# Reading a nanobody interface on an RNA polymerase sigma factor

The target is an RNA polymerase sigma factor: MSRPNDVLGKSDAELVRLSLQNQDNFLFIVQRYETKLLRYIRRISGVSAEDAEDVLQEVFIKVYLKLNDFDPDLKFSSWIYRITHNQVISHYRRLKARPVGLALGENSQLIDSLISSLNLEADVELALLRADIYKVLNRLDEKYREVIVLKYFEDKNYREISDILKKPMGTVGTLLNKAKDKFRAEFERHKDIHVQFL

The starting nanobody, numbered sequentially along its chain, is: EVQLLESGGGLVQPGGSLRLSCAASGFIFKLSGMSWVRQAPGKGPEWVSGISSYNGETYYADSVKGRFTISRDNSKNTLYLQMNSLRAEDTAVYYCAKTRGLRVRPFNFDYRGQGTLVTVSS

A model of the two together, with the target as the first chain:
């Protein structure tokens, strides 16, 4: 029962149940979440691939050990992202933050959604704007970077972000608005520098 | 405390076979990539083979590809190396190594055992 194709149609709840029945089935959860969580760690922390893999292993160790404590009223994806968020916080200052610029992915629809929400498109060439987004994002304080990453790159809604960060939804809304303001300010500073050297 | 205990080494004739085992404890074995590394007398260490934690993907150095088979049993916390068609140049101390992370990368390991000697000689 270890073939990847057999688990593609199963819900997270089914994978959790299988894992609680037989610990070897936990590897299906690893298979489903490894790439997503590795990408999330790198996007919010900017650490090397090697350091992010160490953090991810610690995340899966915690999920494995705490699986019996999972609250089924919470979405499993929100719970595992919460553990990941907490693990990054725990190790952030010990990890050497090196923004490698590769963590944002290639999903232009998500990038375009961020651009539209910031109302920047009218003033810049779209290609230049996309190239600069991850540079600007890496300059933000981590709390602002993370909420933008969750909303626009991890495709989380406000309820999910509230559950991941353990913040009320109103607080999430305020934080996201501040994050967009900080992004916009930093982008204008970066854009002015870029134009100055053209 | 990570412990890795290799066994199964010995003297074997060229063309022969051996199976090495590594008993692991002190960490969650199924969540770690594992490797075999060998060191011939007077030479530096050579990465031999690795196996990833979650999907069982296997990797081999060119010098052993087709002759050696790495495997793991997560229920027994045990790593294996089946060595066939052995040659004199396979003579070395073989070490079990725990790699950092879920996937194997050559020379990305943080613990190794005491090793088991394999001698291939007439």
């Amino acid at each position: 029962m270890s073939r990847p194709n057999d688990v593609l149609g199963k819900s997270d709840a089914e994978l959790v149940r299988l894992s609680l029945q037989n610990q070897d089935n936990f590897l299906f959860i690893v298979q489903r979440y490894e790439t997503k969580l590795l990408r999330y760690i790198r996007r919010i922390s900017g650490v090397s691939a090697e350091d992010a893999e160490d953090v991810l292993q610690e995340v899966f160790i915690k999920v494995y050990l705490k699986l019996n404590d999972f609250d089924p009223d919470l979405k499993f994806s929100s719970w595992i992202y919460r553990i990941t968020h907490n693990q990054v916080i725990s190790h952030y200052r010990r990890l050497k933050a090196r923004p490698v610029g590769l963590a944002l992915g290639e999903n232009s629809q998500l990038i375009d959604s961020l651009i539209s929400s910031l109302n920047l498109e009218a003033d810049v060439e779209l290609a230049l704007l996309r190239a600069d987004i991850y540079k600007v994002l890496n300059r933000l304080d981590e709390k602002y970077r993370e909420v933008i990453v969750l909303k626009y790159f991890e495709d989380k809604n406000y309820r999910e972000i509230s559950d991941i960060l353990k913040k009320p939804m109103g607080t999430v809304g305020t934080l996201l608005n501040k994050a967009k303001d900080k992004f916009r300010a930093e982008f204008e500073r970066h854009k002015d520098i870029h134009v100055q050297f053209l | 405390e990570v412990q890795l205990l290799e066994s199964g080494g010995g003297l074997v004739q060229p063309g022969g076979s051996l199976r090495l085992s590594c008993a692991a404890s002190g960490f969650i074995f199924k969540l770690s990539g594992m490797s075999w590394v060998r060191q011939a007398p007077g030479k530096g260490p050579e990465w031999v083979s690795g196996i990833s934690s979650y999907n069982g993907e296997t990797y081999y150095a060119d010098s052993v590809k087709g002759r050696f088979t790495i495997s793991r049993d997560n229920s027994k916390n045990t790593l294996y190396l089946q060595m066939n068609s052995l040659r004199a140049e396979d003579t070395a101390v073989y070490y079990c190594a725990k790699t950092r992370g879920l996937r194997v990368r050559p020379f990305n390991f943080d613990y190794r055992g005491q090793g088991t000697l394999v001698t291939v000689s007439s």

All structures and outcomes here are computed predictions, and none has been checked by experiment.

## CDR1 and the target's hydrophobic patch

What happens when L31T puts threonine in the binder's CDR1? The calculation strongly disfavors it. The binder's Leu31 nestles among the target's Phe26, Phe60, Ile61 and Tyr64, while its backbone hydrogen-bonds to target Gln57. With threonine, no reliable binding arrangement emerges. A shorter, partly polar side chain probably cannot fill this oily recess.

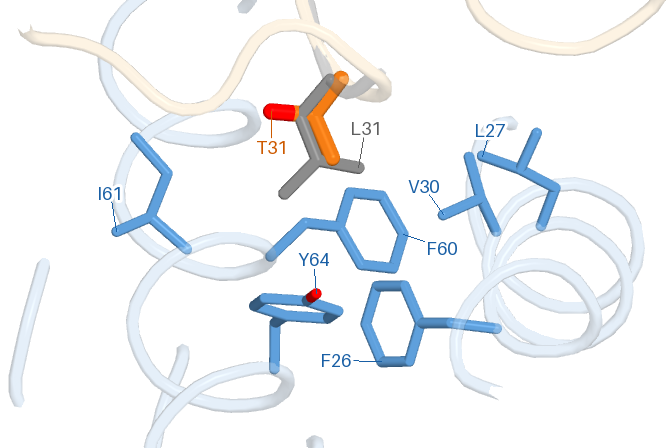
L31T is overlaid on the earlier pose near target Phe26, Phe60, Ile61 and Tyr64, with the old side chain gray, the new one orange and the target blue. Each close-up shows one of several predicted models, with close polar atoms joined by dashes; a bond that most other predictions lack is treated as absent in the text.

How does I28L/S32H/R103Y fare, changing CDR1 and CDR3 together? It underperforms the starting design in silico. Originally, binder Ile28 rests against target Ile61, Tyr64 and Leu65, binder Ser32 grazes target Gln57, and binder Arg103 pairs with target Glu34. The variant cannot be placed with confidence, so altered branching, added bulk and lost charge all remain suspects.

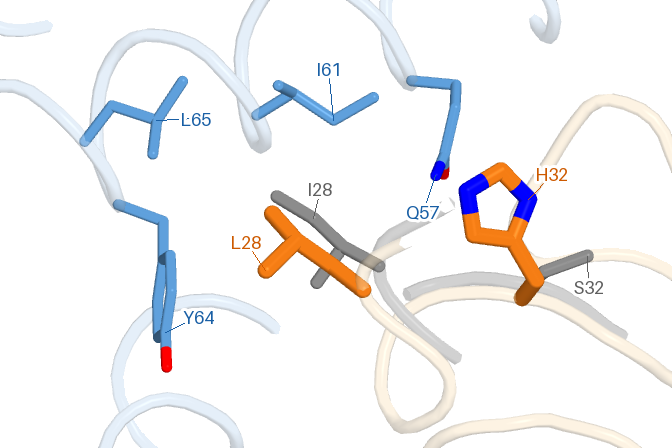
I28L and S32H are shown with target Gln57, Ile61, Tyr64 and Leu65.

What about K30L, which trades a CDR1 charge for a hydrocarbon? It is predicted to strengthen binding and becomes the incumbent, the design on which further mutations are built. The binder's Lys30 forms a salt bridge with target Asp24, hydrogen-bonds to the backbone of target Gln23, and both touches and hydrogen-bonds to target Tyr64. Leucine gives up the polar bonds and lies against target Gln23, Leu27 and Tyr64. Exposed polar bonds compete with water, so covering nonpolar surface may be worth more here.

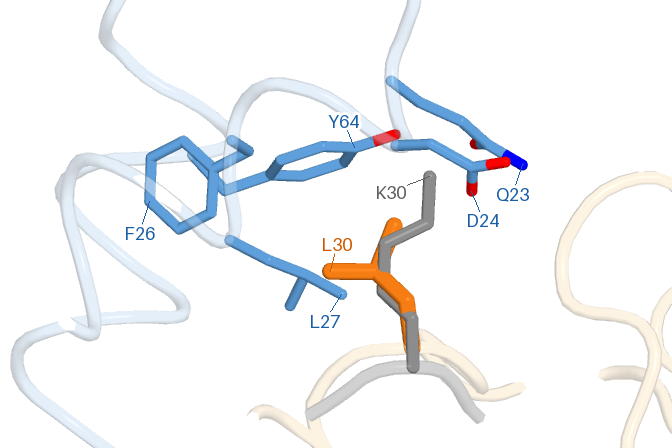
K30L is shown with target Gln23, Asp24, Leu27 and Tyr64.

With Leu30 in place, what does the conservative mutation L31M do? The modelled interface deteriorates. Methionine still meets target Phe26, Phe60 and Ile61 and keeps the backbone bond to Gln57, but it loses Tyr64. Elsewhere, binder Ile28 parts from target Ile61, and binder Arg105 from target Asp54. Hydrophobicity alone seems insufficient, and leucine's branched shape may help seat the whole binder.

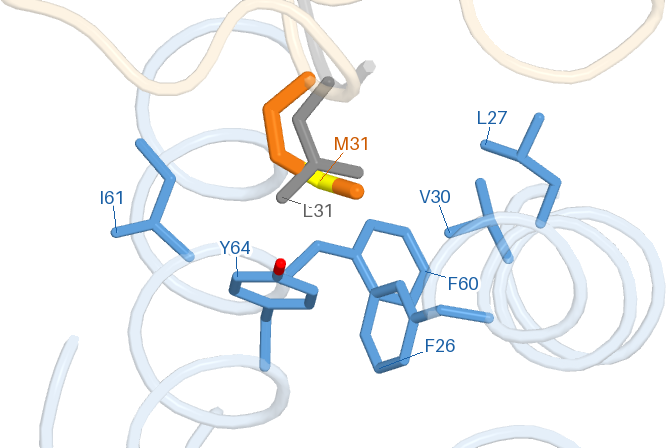
L31M appears among target Phe26, Phe60, Ile61 and Tyr64.

How does CDR1 respond to a large aromatic, in I28W? This design is far inferior by the score. Isoleucine fits against the target's Ile61, Tyr64 and Leu65, whereas the tryptophan variant has no dependable docking. The indole may simply be too large for the space along this helix.

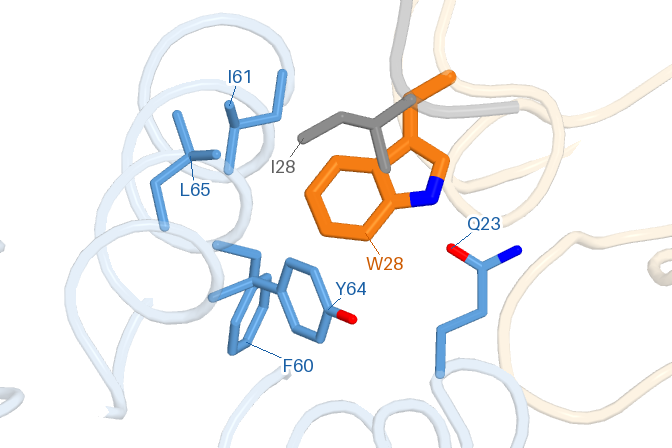
I28W is drawn beside target Ile61, Tyr64 and Leu65.

## The core shared by CDR1 and CDR3

What does an aromatic ring do in CDR3, with L102F? It is predicted to weaken binding. In the incumbent, binder Leu102 leans on target Leu56 and Phe60. Phenylalanine keeps both and adds Gln57, so the contacts alone do not explain the decline. A rigid, flat ring may fit less comfortably than an aliphatic chain.

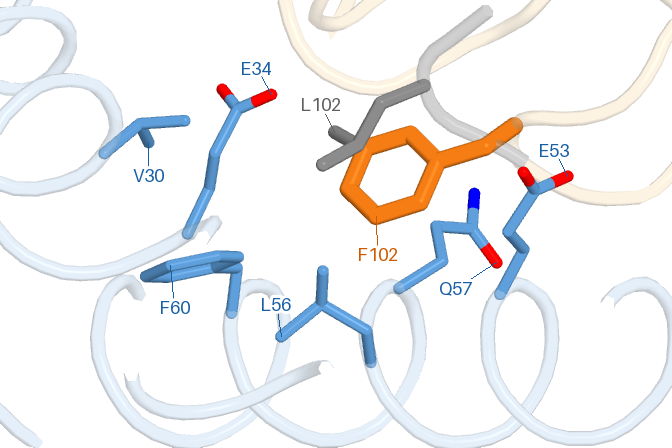
L102F is shown with target Leu56, Gln57 and Phe60.

Back in CDR1, what follows from L31S? The design underperforms badly in silico. Leucine's contacts with target Phe26, Phe60, Ile61 and Tyr64 give way to a complex too uncertain to interpret. As with threonine, the likely cost is lost nonpolar bulk, together with a hydroxyl poorly suited to these surroundings.

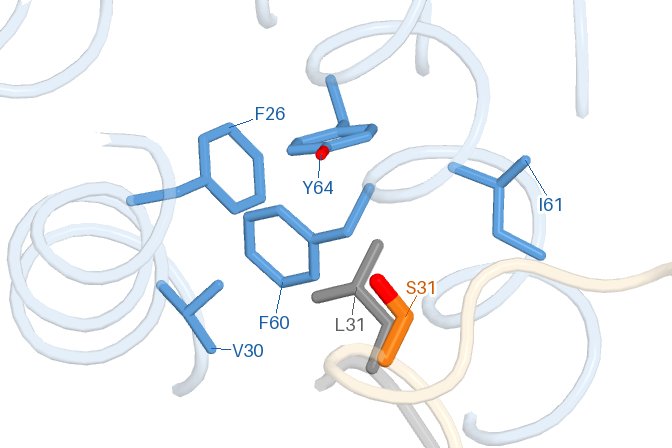
L31S appears with target Phe26, Phe60, Ile61 and Tyr64.

What if both loops change, in L31Y/R100N/G101N? The modelled interface deteriorates sharply. The incumbent has Leu31 in its recess, Arg100 in a salt bridge with target Asp54, and the Gly101 backbone bonded to target Gln57. The variant finds no convincing placement. Tyrosine could crowd the recess, while the asparagines remove a charge and may restrict the loop's backbone, but these effects cannot be separated.

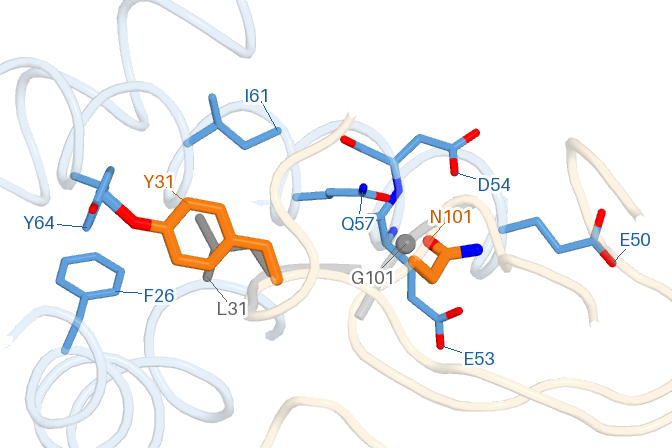
L31Y and G101N are shown with target Phe26, Asp54, Gln57, Ile61 and Tyr64.

How do smaller side chains in CDR2 and CDR3 fare, in Y54V/L102A/R105T? They are disfavored by the calculation. Binder Tyr54 touches target Val30 and Glu34, whereas valine touches Val30 and Gln31. Binder Ala102 leaves target Leu56 and Phe60 and only brushes Val30 and Glu34. Binder Thr105 loses arginine's salt bridges to target Glu53 and Asp54.

The backbone bond from binder Leu31 to target Gln57 also disappears, although binder Arg103 now lies against target Glu34. Lost packing and lost charge pairing could both contribute.

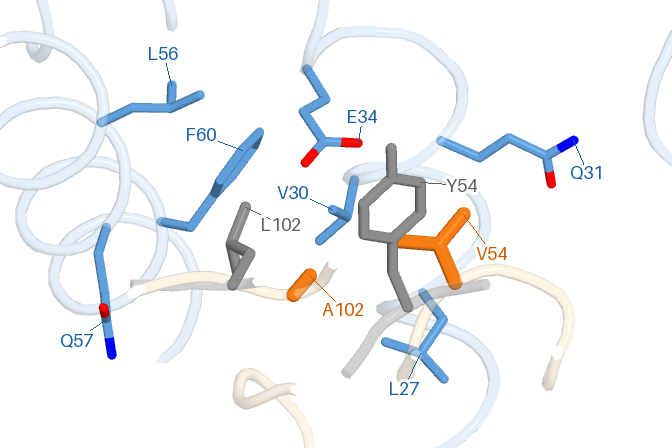
Y54V and L102A are drawn with target Val30, Gln31, Glu34, Leu56 and Phe60.

And what of L31A, which is small but carries no hydroxyl? It is predicted to weaken binding greatly. No trustworthy complex replaces the one in which leucine meets target Phe26, Phe60, Ile61 and Tyr64. Polarity therefore seems only part of the problem with serine and threonine, since the recess apparently needs to be filled.

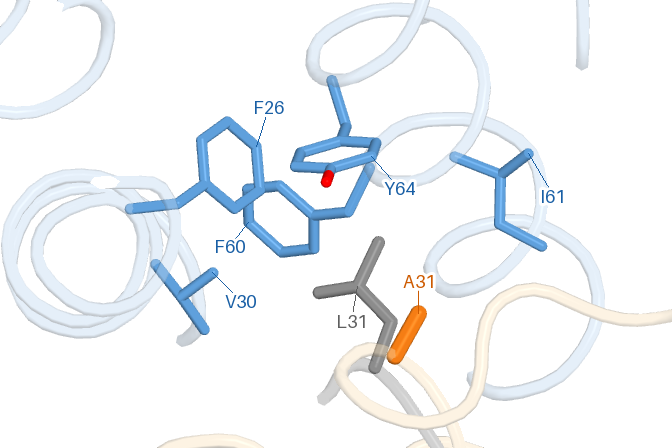
L31A is shown among target Phe26, Phe60, Ile61 and Tyr64.

## The loops around the core

What comes of the mild substitutions I28M/S32T/N55S, across CDR1 and CDR2? The result is inferior by the score. Binder Met28 keeps target Ile61 and Tyr64 but loses Leu65. Binder Thr32 turns a glancing contact with target Gln57 into a hydrogen bond, and binder position 55 has no steady partner before or after.

Meanwhile, binder Leu102 gains contact with target Glu34, and binder Arg105 loses its bridge to target Asp54. The gains apparently fail to offset the losses, though no single mutation can be blamed.

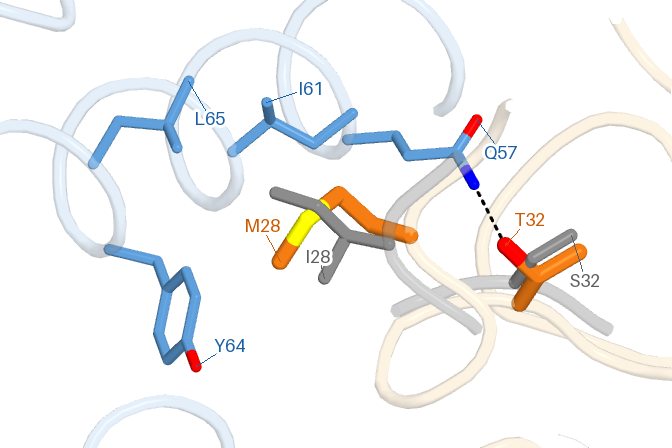
I28M and S32T appear beside target Gln57, Ile61, Tyr64 and Leu65.

What does N55Y do on its own in CDR2? It underperforms the incumbent in silico. Asparagine has no lasting contact with the target, while tyrosine reaches target Gln31, and binder Leu102 picks up target Glu34. These additions do not account for the result, and they show that more contact need not mean a better prediction.

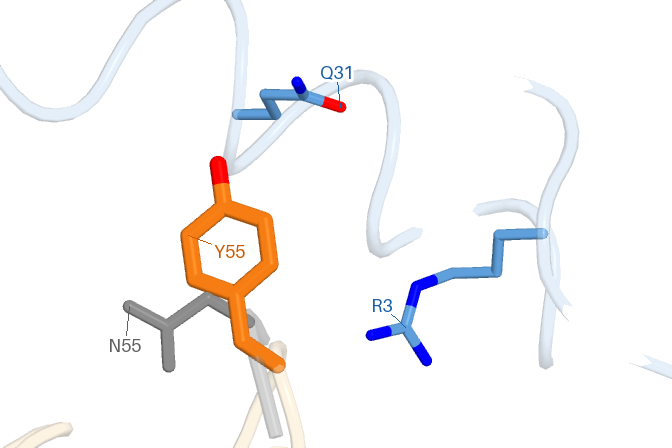
N55Y is shown with target Arg3 and Gln31.

Where does L30P/T99H/N108Y lead, with one mutation in CDR1 and two in CDR3? It is heavily disfavored by the calculation. The incumbent's Leu30 covers target Gln23, Leu27 and Tyr64, while its Thr99 and Asn108 make no steady contact. The variant's position on the target is unresolved. Proline could distort CDR1 and remove that packing, but the other mutations could also reshape CDR3.

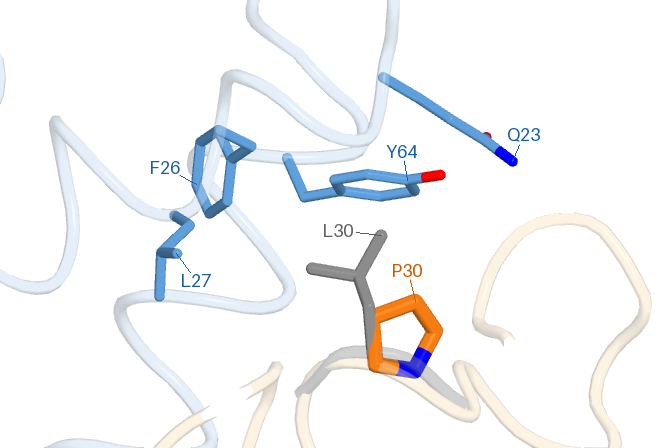
L30P is drawn with target Gln23, Phe26, Leu27 and Tyr64.

What happens when G33V adds a side chain in CDR1? The score is essentially unchanged, and the incumbent stays. Neither glycine nor valine engages the target steadily, although binder Arg100 gains some packing against target Asp54. The position seems to tolerate valine without profiting from it.

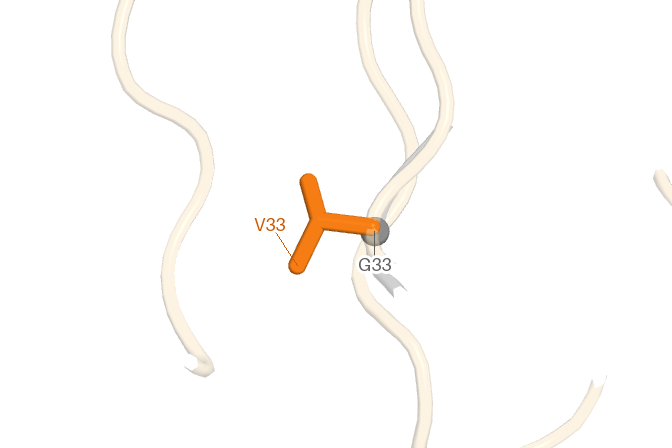
G33V is shown with no target residue near enough to draw.

## CDR2 and its neighbors near target Leu27

How does S53I/L102M/F109Y fare, spanning CDR2 and CDR3? The modelled interface improves greatly, and all three mutations join Leu30 in the new incumbent. Where binder Ser53 only skims target Leu27, isoleucine settles against it. Binder Met102 keeps leucine's contacts with target Leu56 and Phe60 and extends to Val30 and Gln57. Binder position 109 has no steady target contact with either ring.

Elsewhere, binder Leu30 gains target Phe26, the binder's framework Asn74 hydrogen-bonds to target Asp24, and binder Tyr54 loses target Val30. A more continuous hydrophobic surface, helped by methionine's flexibility, is a plausible explanation, but the credit belongs to the combination.

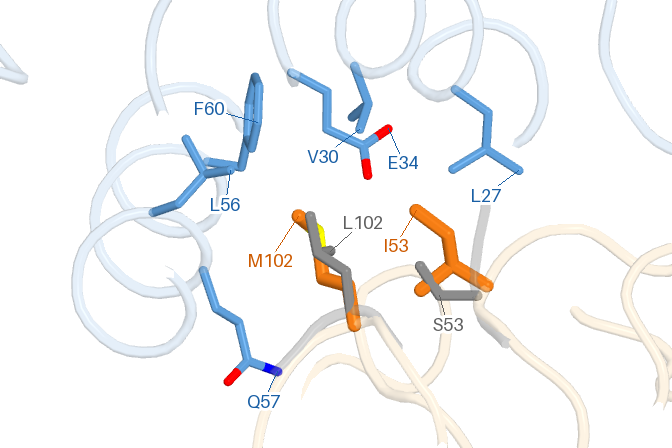
S53I and L102M appear with target Leu27, Val30, Leu56, Gln57 and Phe60.

What does L30K/I53P/R103Y do, with a mutation in each CDR? It proves far inferior by the score and is set aside. In the incumbent, Leu30 meets target Gln23, Phe26, Leu27 and Tyr64, Ile53 rests on target Leu27, and Arg103 only grazes target Glu34 and Glu53. The variant yields no reliable complex. Restoring lysine reverses an earlier gain and proline may bend CDR2, though a cost from replacing arginine cannot be excluded.

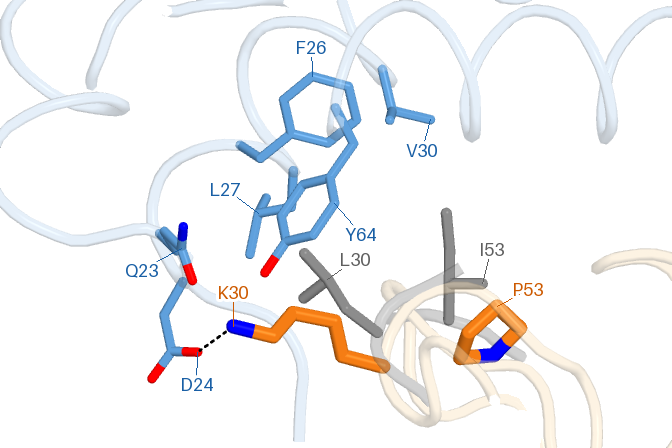
L30K and I53P are shown with target Gln23, Asp24, Phe26, Leu27 and Tyr64.

## The whole interface

The best design overall carries K30L/S53I/L102M/F109Y. It far outperforms the start in silico, and its interface is predicted with confidence.

Its sequence is: EVQLLESGGGLVQPGGSLRLSCAASGFIFLLSGMSWVRQAPGKGPEWVSGISIYNGETYYADSVKGRFTISRDNSKNTLYLQMNSLRAEDTAVYYCAKTRGMRVRPFNYDYRGQGTLVTVSS

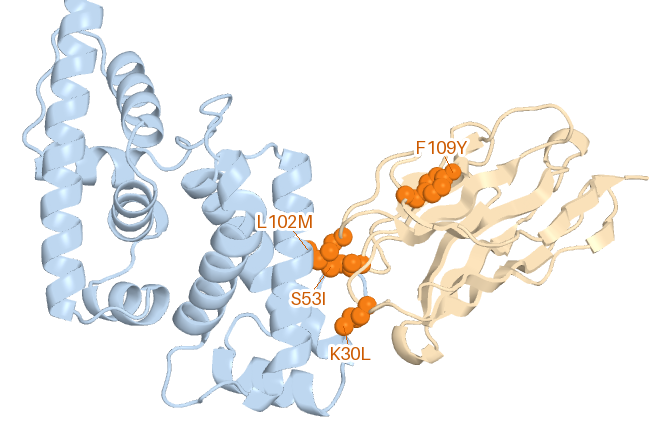
The final complex is shown with the target pale blue, the binder pale orange and the side chains that differ from the start as orange spheres.

So what does this target want from a binder? The predictions favor closely fitted aliphatic side chains against its hydrophobic helical face. Binder Leu31, set among target Phe26, Phe60 and Ile61, outperforms every replacement tried. Beside it, binder Ile28 covers target Ile61, Tyr64 and Leu65, and leucine is preferred to lysine at binder position 30. The binder's Ile53 and Met102 extend this surface, although their support comes only from a joint change with Tyr109.

Polar contacts surround that core in the final model. The backbones of binder Leu31 and Gly101 hydrogen-bond to target Gln57, while binder Arg100 and Arg105 pair with target Asp54 and Glu53, respectively. Binder Tyr54 bonds to target Gln31 and Glu34, binder Asn74 to target Gln23 and Asp24, and binder Glu57 pairs with target Arg3.

The predictions argue against small or polar residues at binder position 31, and against the aromatics tried at 28, 55 and 102. More tentatively, because the evidence comes from combined mutations, they discourage prolines at 30 and 53 and the removal of CDR3 arginines. They favor a nonpolar core of the right shape, with positive charges kept opposite the target's acidic edge.